# Shaping a helical minibinder against a HicA toxin

Near the end of this bacterial protein's chain, a helical leucine sits among aspartates, an oily side chain in acidic surroundings. The protein, a type II toxin-antitoxin system HicA family toxin, was the target for a 78-residue minibinder.

Target sequence: MRLPRDLRGADLQRALQRPGYRATRQRGSHVRATTMVNGKHHEVIPLHDPIKIGTMSSILKSVASHHEVSVQDLLDLLDL

Starting binder: EEEEEEEERVIARLYRLARRFKRILRRLRGEGAESALRIVERVLERMLKRAKGNPRLQEIFRHFARFFRRLARRALRQ

Modelled complex:
Amino acid sequence: MRLPRDLRGADLQRALQRPGYRATRQRGSHVRATTMVNGKHHEVIPLHDPIKIGTMSSILKSVASHHEVSVQDLLDLLDL
Amino acid sequence: EEEEEEEERVIARLYRLARRFKRILRRLRGEGAESALRIVERVLERMLKRAKGNPRLQEIFRHFARFFRRLARRALRQ
């Protein structure tokens, strides 16, 4: 599994809109991205750059798990 | 609100299609994967035509079409 190296939080939030996550709340340097697709789920994304690899991995794993796809499938869907 | 619910239902169906397509690709080799992709592409083309006048749905369908092509290309290389 290969993760993007220099992805900003805003880029991740924007990419997640494609699989149905919308920004529903922003508190300072964090945004809540929420989906109702396959049930309600949300992630809190730090917007300051760059997003840490561990944080990005955790978010991607959570999103992939919610939609019952692999993280690799999700990376292909996000086109990162 | 009614439009948002339709979009959510469409995206949920696209995720189900993606999981089904992956299962099919695992069982197919070469020529079968190309045939499965052509079938998926025809389904997506029909969805795009029905989504005429709904730019958000069209964007969603185009995005998933790129995704399905990537899945098929990966399966063909294996």
């Amino acid at each position: 599994m290969r993760l993007p190296r220099d992805l900003r939080g805003a880029d991740l939030q924007r990419a997640l809109q494609r699989p149905g996550y919308r920004a529903t709340r922003q508190r300072g340097s964090h945004v809540r991205a929420t989906t109702m697709v396959n049930g309600k789920h949300h992630e809190v994304i730090p917007l300051h750059d760059p997003i840490k690899i561990g944080t990005m991995s955790s978010i991607l794993k959570s999103v992939a798990s919610h939609h019952e796809v692999s993280v690799q499938d999700l990376l292909d869907l996000l086109d990162l | 609100e009614e439009e948002e619910e339709e979009e959510e239902r469409v995206i949920a169906r696209l995720y189900r299609l993606a999981r089904r397509f992956k299962r099919i690709l695992r069982r197919l080799r070469g020529e079968g994967a190309e045939s499965a992709l052509r079938i998926v592409e025809r389904v997506l083309e029909r969805m795009l035509k029905r989504a005429k006048g709904n730019p958000r749905l069209q964007e969603i369908f185009r995005h998933f079409a790129r995704f399905f092509r990537r899945l098929a290309r990966r399966a063909l290389r294996q």

That leucine is the target's Leu77. In the starting model, the binder's third helix lay against it and the neighboring Asp73, Asp76 and Asp79, while the first helix crossed the target's Pro19, Met36, Val37 and His67. All structures and effects on binding described here were computed, and none was measured. Each variant was made from the best design so far, called the template, and compared with it.

## Along the two contact helices

The first variant combined Ala12→Leu, Phe64→Asn, Phe67→Tyr and Arg70→Pro. The modelled interaction got weaker, and no reliable binding arrangement emerged. Ala12 had only grazed the target, but both phenylalanines had rested on its Leu77, and Arg70 had bonded to its Asp76 backbone and Asp79 side chain. Proline tends to disrupt helices, though no single change can be blamed here.

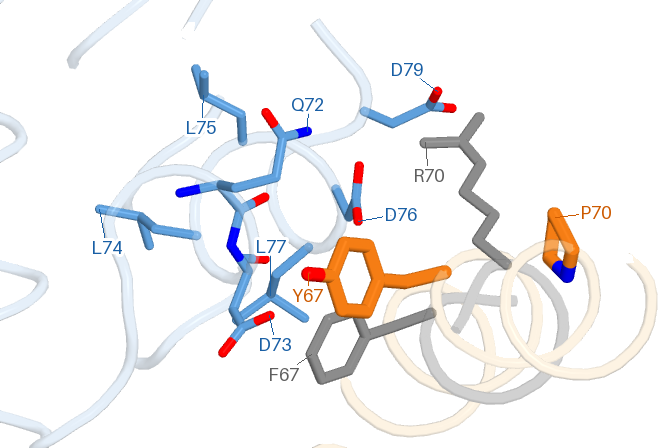
Phe67→Tyr and Arg70→Pro laid onto the earlier pose near the target's Asp73, Asp76, Leu77 and Asp79, with old side chains gray, new ones orange and target residues blue. In every panel, a dashed line is a polar contact in that particular model; the text counts only contacts that most of the models share.

Glu8→Val, in the first helix, was computed to be favorable and became the template. The glutamate had formed a salt bridge with the target's Arg22 while lying against its Met36 and Val37. Valine gave up the bridge and kept the packing, suggesting that a compact nonpolar group suits this spot better than a charge.

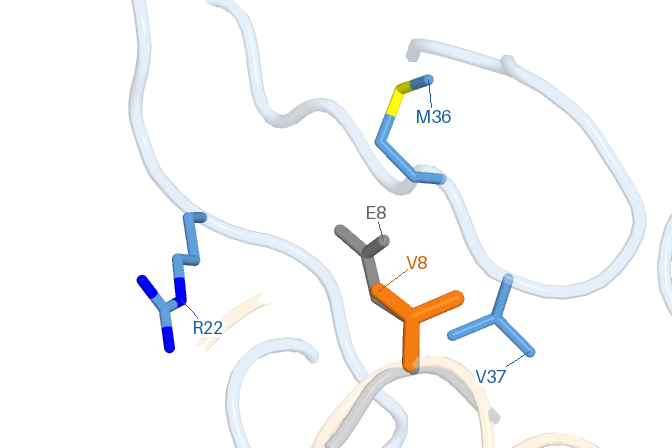
Glu8→Val beside the target's Arg22, Met36 and Val37.

With Arg70→Phe, the modelled interaction got much weaker. Arginine had hydrogen-bonded to the backbone of the target's Asp76 and paired with its Asp79. A phenyl ring can do neither, which probably explains why the variant could not be placed with confidence.

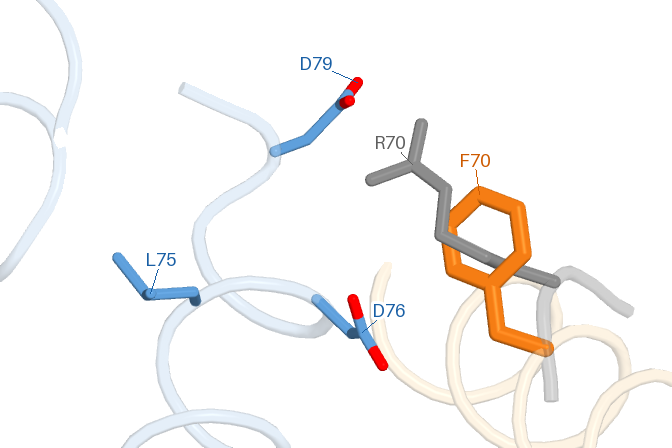
Arg70→Phe near the target's Leu75, Asp76 and Asp79.

Ile11→Val was computed to be unfavorable. Isoleucine had nestled against the target's Pro19 and Val37, and the variant yielded no dependable pose. Valine is only one carbon smaller, and without a trustworthy structure the reason for its cost in this template remains unclear.

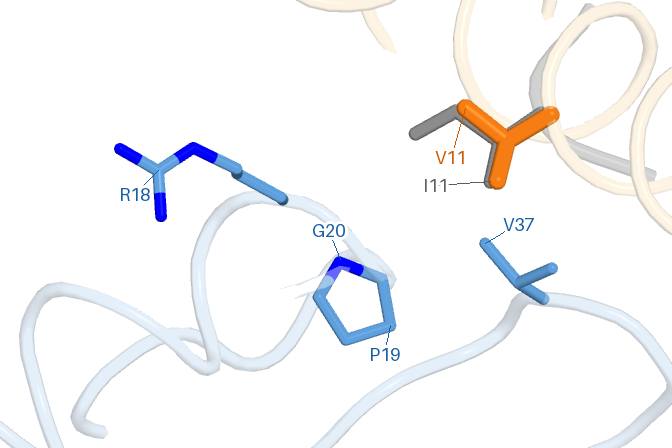
Ile11→Val beside the target's Pro19 and Val37.

Ile60→Tyr, in the third helix, weakened the modelled interaction. Isoleucine had just brushed the target's Arg18, whereas tyrosine leaned on it and hydrogen-bonded to the target's Arg22. Meanwhile, the binder's Glu7 lost its salt bridge to that same Arg22, Ile11 left the target's Pro19, and Tyr15 left its Val37. The larger ring may have gained its contacts by displacing the first helix.

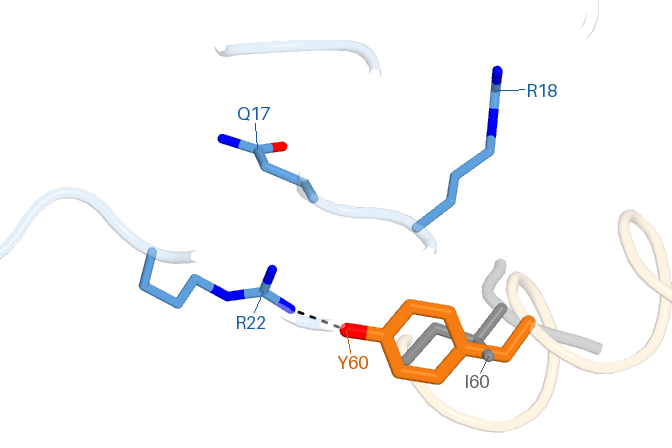
Ile60→Tyr with the target's Gln17, Arg18 and Arg22.

## Facing the aspartates

Leu71→Arg also came out as unfavorable in the computation. Leucine had no lasting contact with the target, and arginine added a salt bridge to its Asp73. However, the binder's Lys22 stopped packing against that aspartate, so the new charge may simply have competed for an occupied partner.

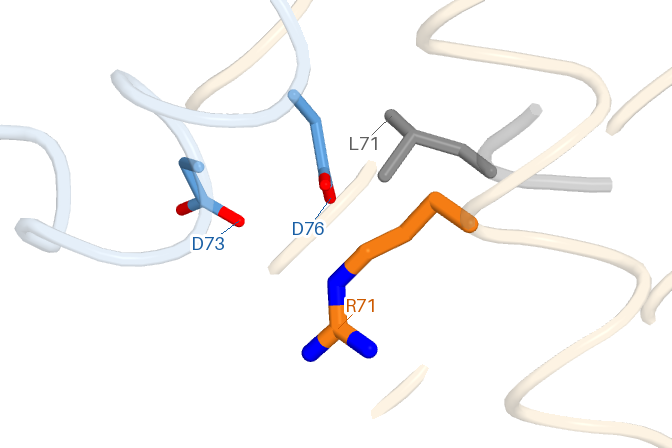
Leu71→Arg near the target's Asp73 and Asp76.

After Arg74→Tyr, the modelled interaction was weaker. The salt bridge to the target's Asp76 disappeared, and tyrosine found no regular partner. The binder's Arg70 took up a bridge to Asp76 but lost its backbone hydrogen bond there, while Ile60 settled against the target's Arg18. These adjustments apparently did not make up for the missing positive charge.

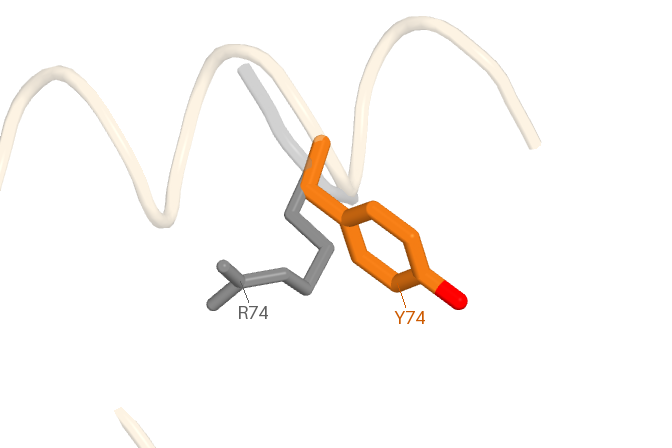
Arg74→Tyr, with the old binder laid onto the new pose and no target residue close enough to draw.

## The first helix and the target's loops

Val8→Leu was computed to be strongly unfavorable. Valine had fitted against the target's Met36 and Val37, but leucine left the complex without a credible pose. Being nonpolar was evidently not enough. Since the longer, flexible glutamate had been accommodated, leucine's bulky forked end may have been the problem.

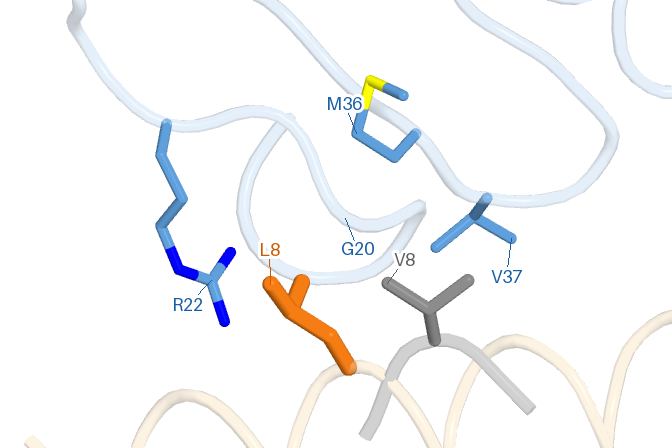
Val8→Leu among the target's Gly20, Arg22, Met36 and Val37.

Arg19→Lys left the modelled interaction essentially unchanged, and arginine stayed. Both side chains lay along the target's Glu68. Lysine exchanged a hydrogen bond to the target's His67 backbone for a salt bridge with Glu68, while the binder's Tyr15 slipped off the target's Pro19. The gains and losses seem to have balanced.

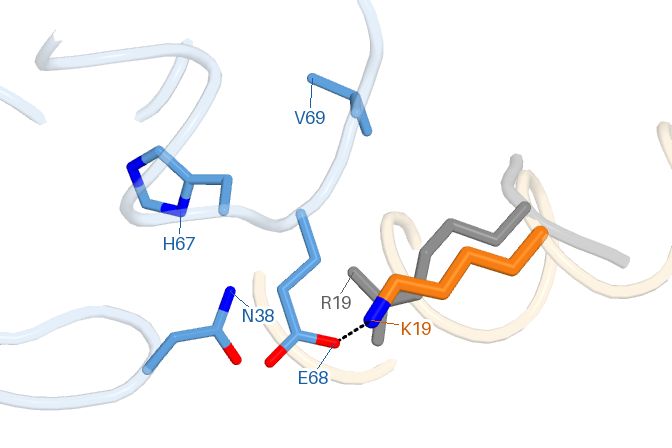
Arg19→Lys near the target's His67 and Glu68.

Tyr15→Phe made the modelled interaction stronger and was carried forward. Tyrosine had touched the target's Pro19, Val37, His67 and Leu77, and phenylalanine kept this set except for trading Val37 for Val69. Burying a hydroxyl is costly without a hydrogen-bond partner, so the plain ring plausibly suited this largely nonpolar patch better.

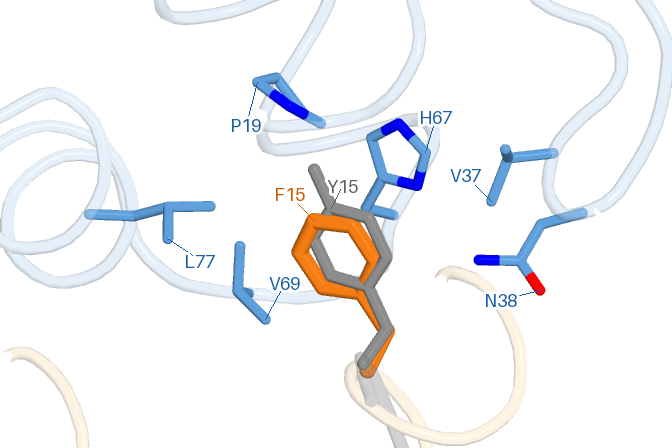
Tyr15→Phe among the target's Pro19, Val37, His67, Val69 and Leu77.

## Around the target's Arg18 and Asp73

His63→Ala, in the third helix, was computed to be favorable and joined the template. Histidine had both packed against and hydrogen-bonded to the target's Arg18. Alanine kept only the packing, and the binder's Arg66 came close to that like-charged arginine. The contacts do not explain the gain, though relieved crowding or alanine's preference for helices might.

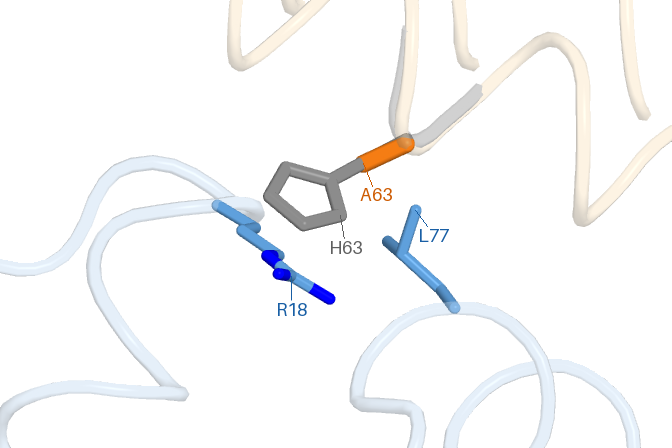
His63→Ala near the target's Arg18 and Leu77.

The modelled interaction weakened with Lys22→Ala in the first helix. Lysine had lain against the target's Asp73 and formed a salt bridge with it, and alanine was too short to hold any contact. The binder's Glu4 also lost a bridge to the target's Arg22. This position appears to need both reach and positive charge.

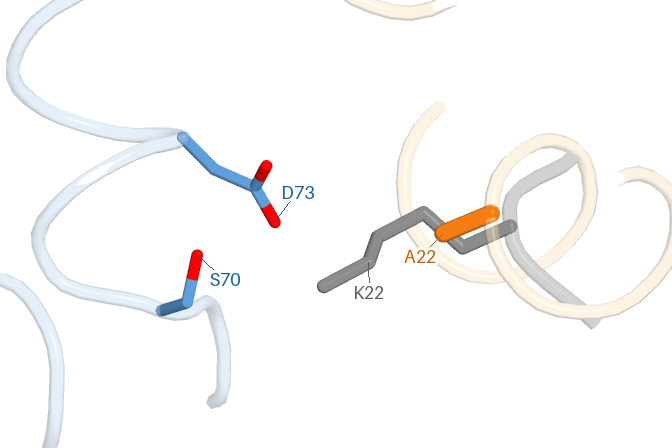
Lys22→Ala near the target's Ser70 and Asp73.

## The aromatic contacts and the periphery

For Phe15→His, the modelled interaction became far weaker, with no convincing pose. Phenylalanine had sat among the target's Pro19, His67, Val69 and Leu77. Histidine is also aromatic, but smaller and more polar. Together with the tyrosine result, this suggests that the patch favors a fully nonpolar ring.

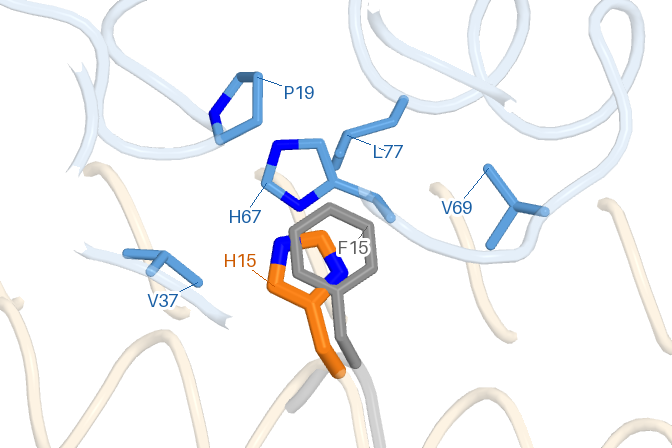
Phe15→His among the target's Pro19, Val37, His67, Val69 and Leu77.

Ala18→Ile was computed to be about neutral and was not kept. Alanine, in the first helix, made no consistent contact, and isoleucine only skimmed the target's Val69, probably too lightly to matter.

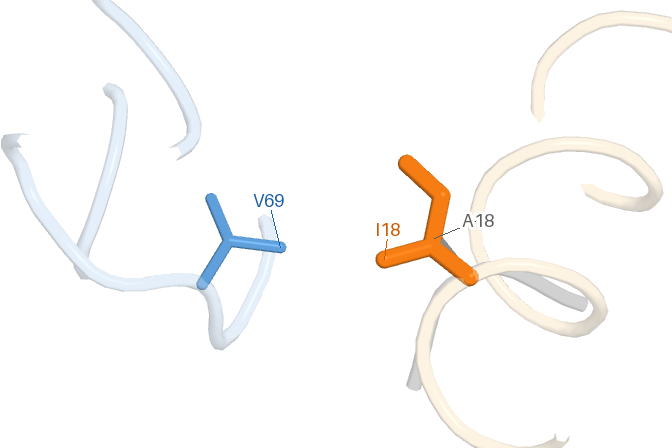
Ala18→Ile beside the target's Val69.

Glu3→Asn made no appreciable difference to the modelled interaction, so the template stood. Neither side chain engaged the target from this spot at the start of the first helix.

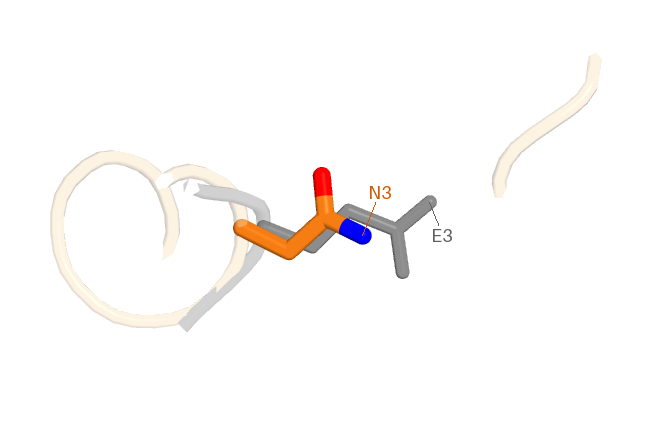
Glu3→Asn, with no target residue close enough to draw.

Lys52→Arg was likewise neutral in the computation and was left behind. It preserved the charge at a binder loop position where neither residue held on to the target.

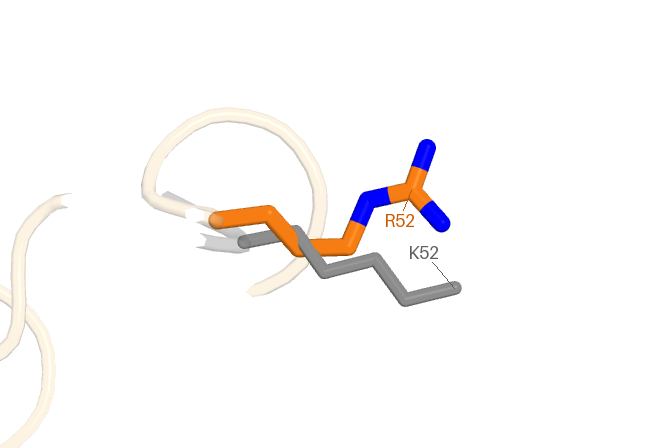
Lys52→Arg, with no target residue near enough to show.

Phe67→Asn was computed to be highly unfavorable. From the third helix, the ring had spanned the target's Asp73, Asp76 and Leu77, whereas asparagine reached only Asp76. The binder's Phe15 picked up the target's Val37, but that did not compensate. Despite the nearby acids, this position seems to need a broad nonpolar surface over the leucine.

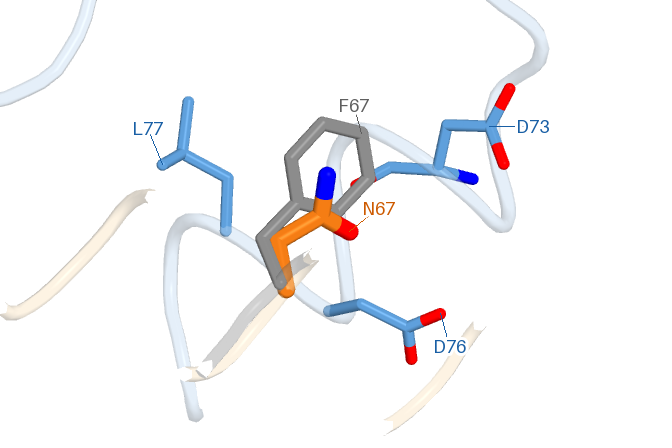
Phe67→Asn against the target's Asp73, Asp76 and Leu77.

Another variant combined Glu1→Ser, Ile11→Val, Phe21→Met and Arg70→Lys. The modelled interaction got stronger, and all four changes entered the template. Binder positions 1 and 21 had no steady target contact before or after. Val11 preserved the packing against the target's Pro19 and Val37. Lys70 retained contact with the target's Asp76 and the bridge to its Asp79, but lost the backbone hydrogen bond and the packing against Asp79. Elsewhere, Phe15 gained the target's Val37 and Ile60 its Arg18.

No one change can take the credit. Ile11→Val had been computed to be unfavorable alone in an earlier template, so its effect may depend on the surrounding sequence.

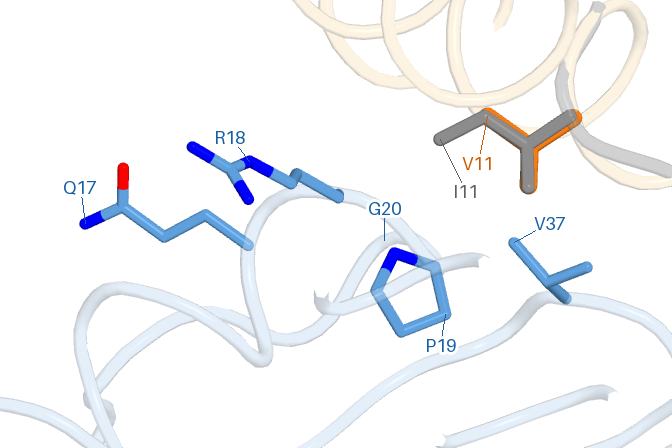
Ile11→Val near the target's Arg18, Pro19 and Val37.

## What this target wants from a binder

That combined variant was the best design overall, with a confidently predicted interface and a modelled interaction far stronger than at the start. It carried Glu1→Ser, Glu8→Val, Ile11→Val, Tyr15→Phe, Phe21→Met, His63→Ala and Arg70→Lys.

Final binder: SEEEEEEVRVVARLFRLARRMKRILRRLRGEGAESALRIVERVLERMLKRAKGNPRLQEIFRAFARFFRKLARRALRQ

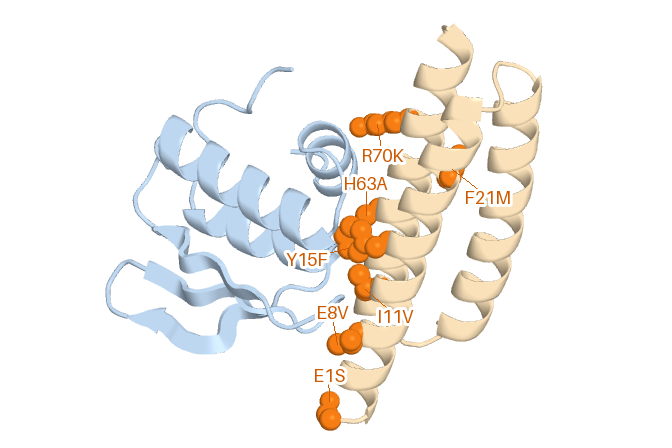
The final complex, with the target pale blue, the binder pale orange and side chains that differ from the start as orange spheres.

The predictions favor a closely fitted nonpolar center. On the binder's first helix, that means valine at 8 against the target's Met36 and Val37, a branched aliphatic residue at 11 against its Pro19 and Val37, and phenylalanine at 15 reaching its Val69 and Leu77. On the third helix, Phe67 covers the same leucine, alongside Phe64, which was never tested alone. Alanine at 63 and isoleucine at 60 suit the surface by the target's Arg18.

Around that center, the predictions favor long, positive side chains: binder position 22 for the target's Asp73, 70 for its Asp79 and 74 for its Asp76, with arginine or lysine at 19 beside its Glu68. They disfavor removing the charge at 22, 70 or 74, placing histidine at 15 or asparagine at 67, and adding bulk at 8 or 60. An extra salt bridge or hydrogen bond is not expected to help when it costs contacts already in place.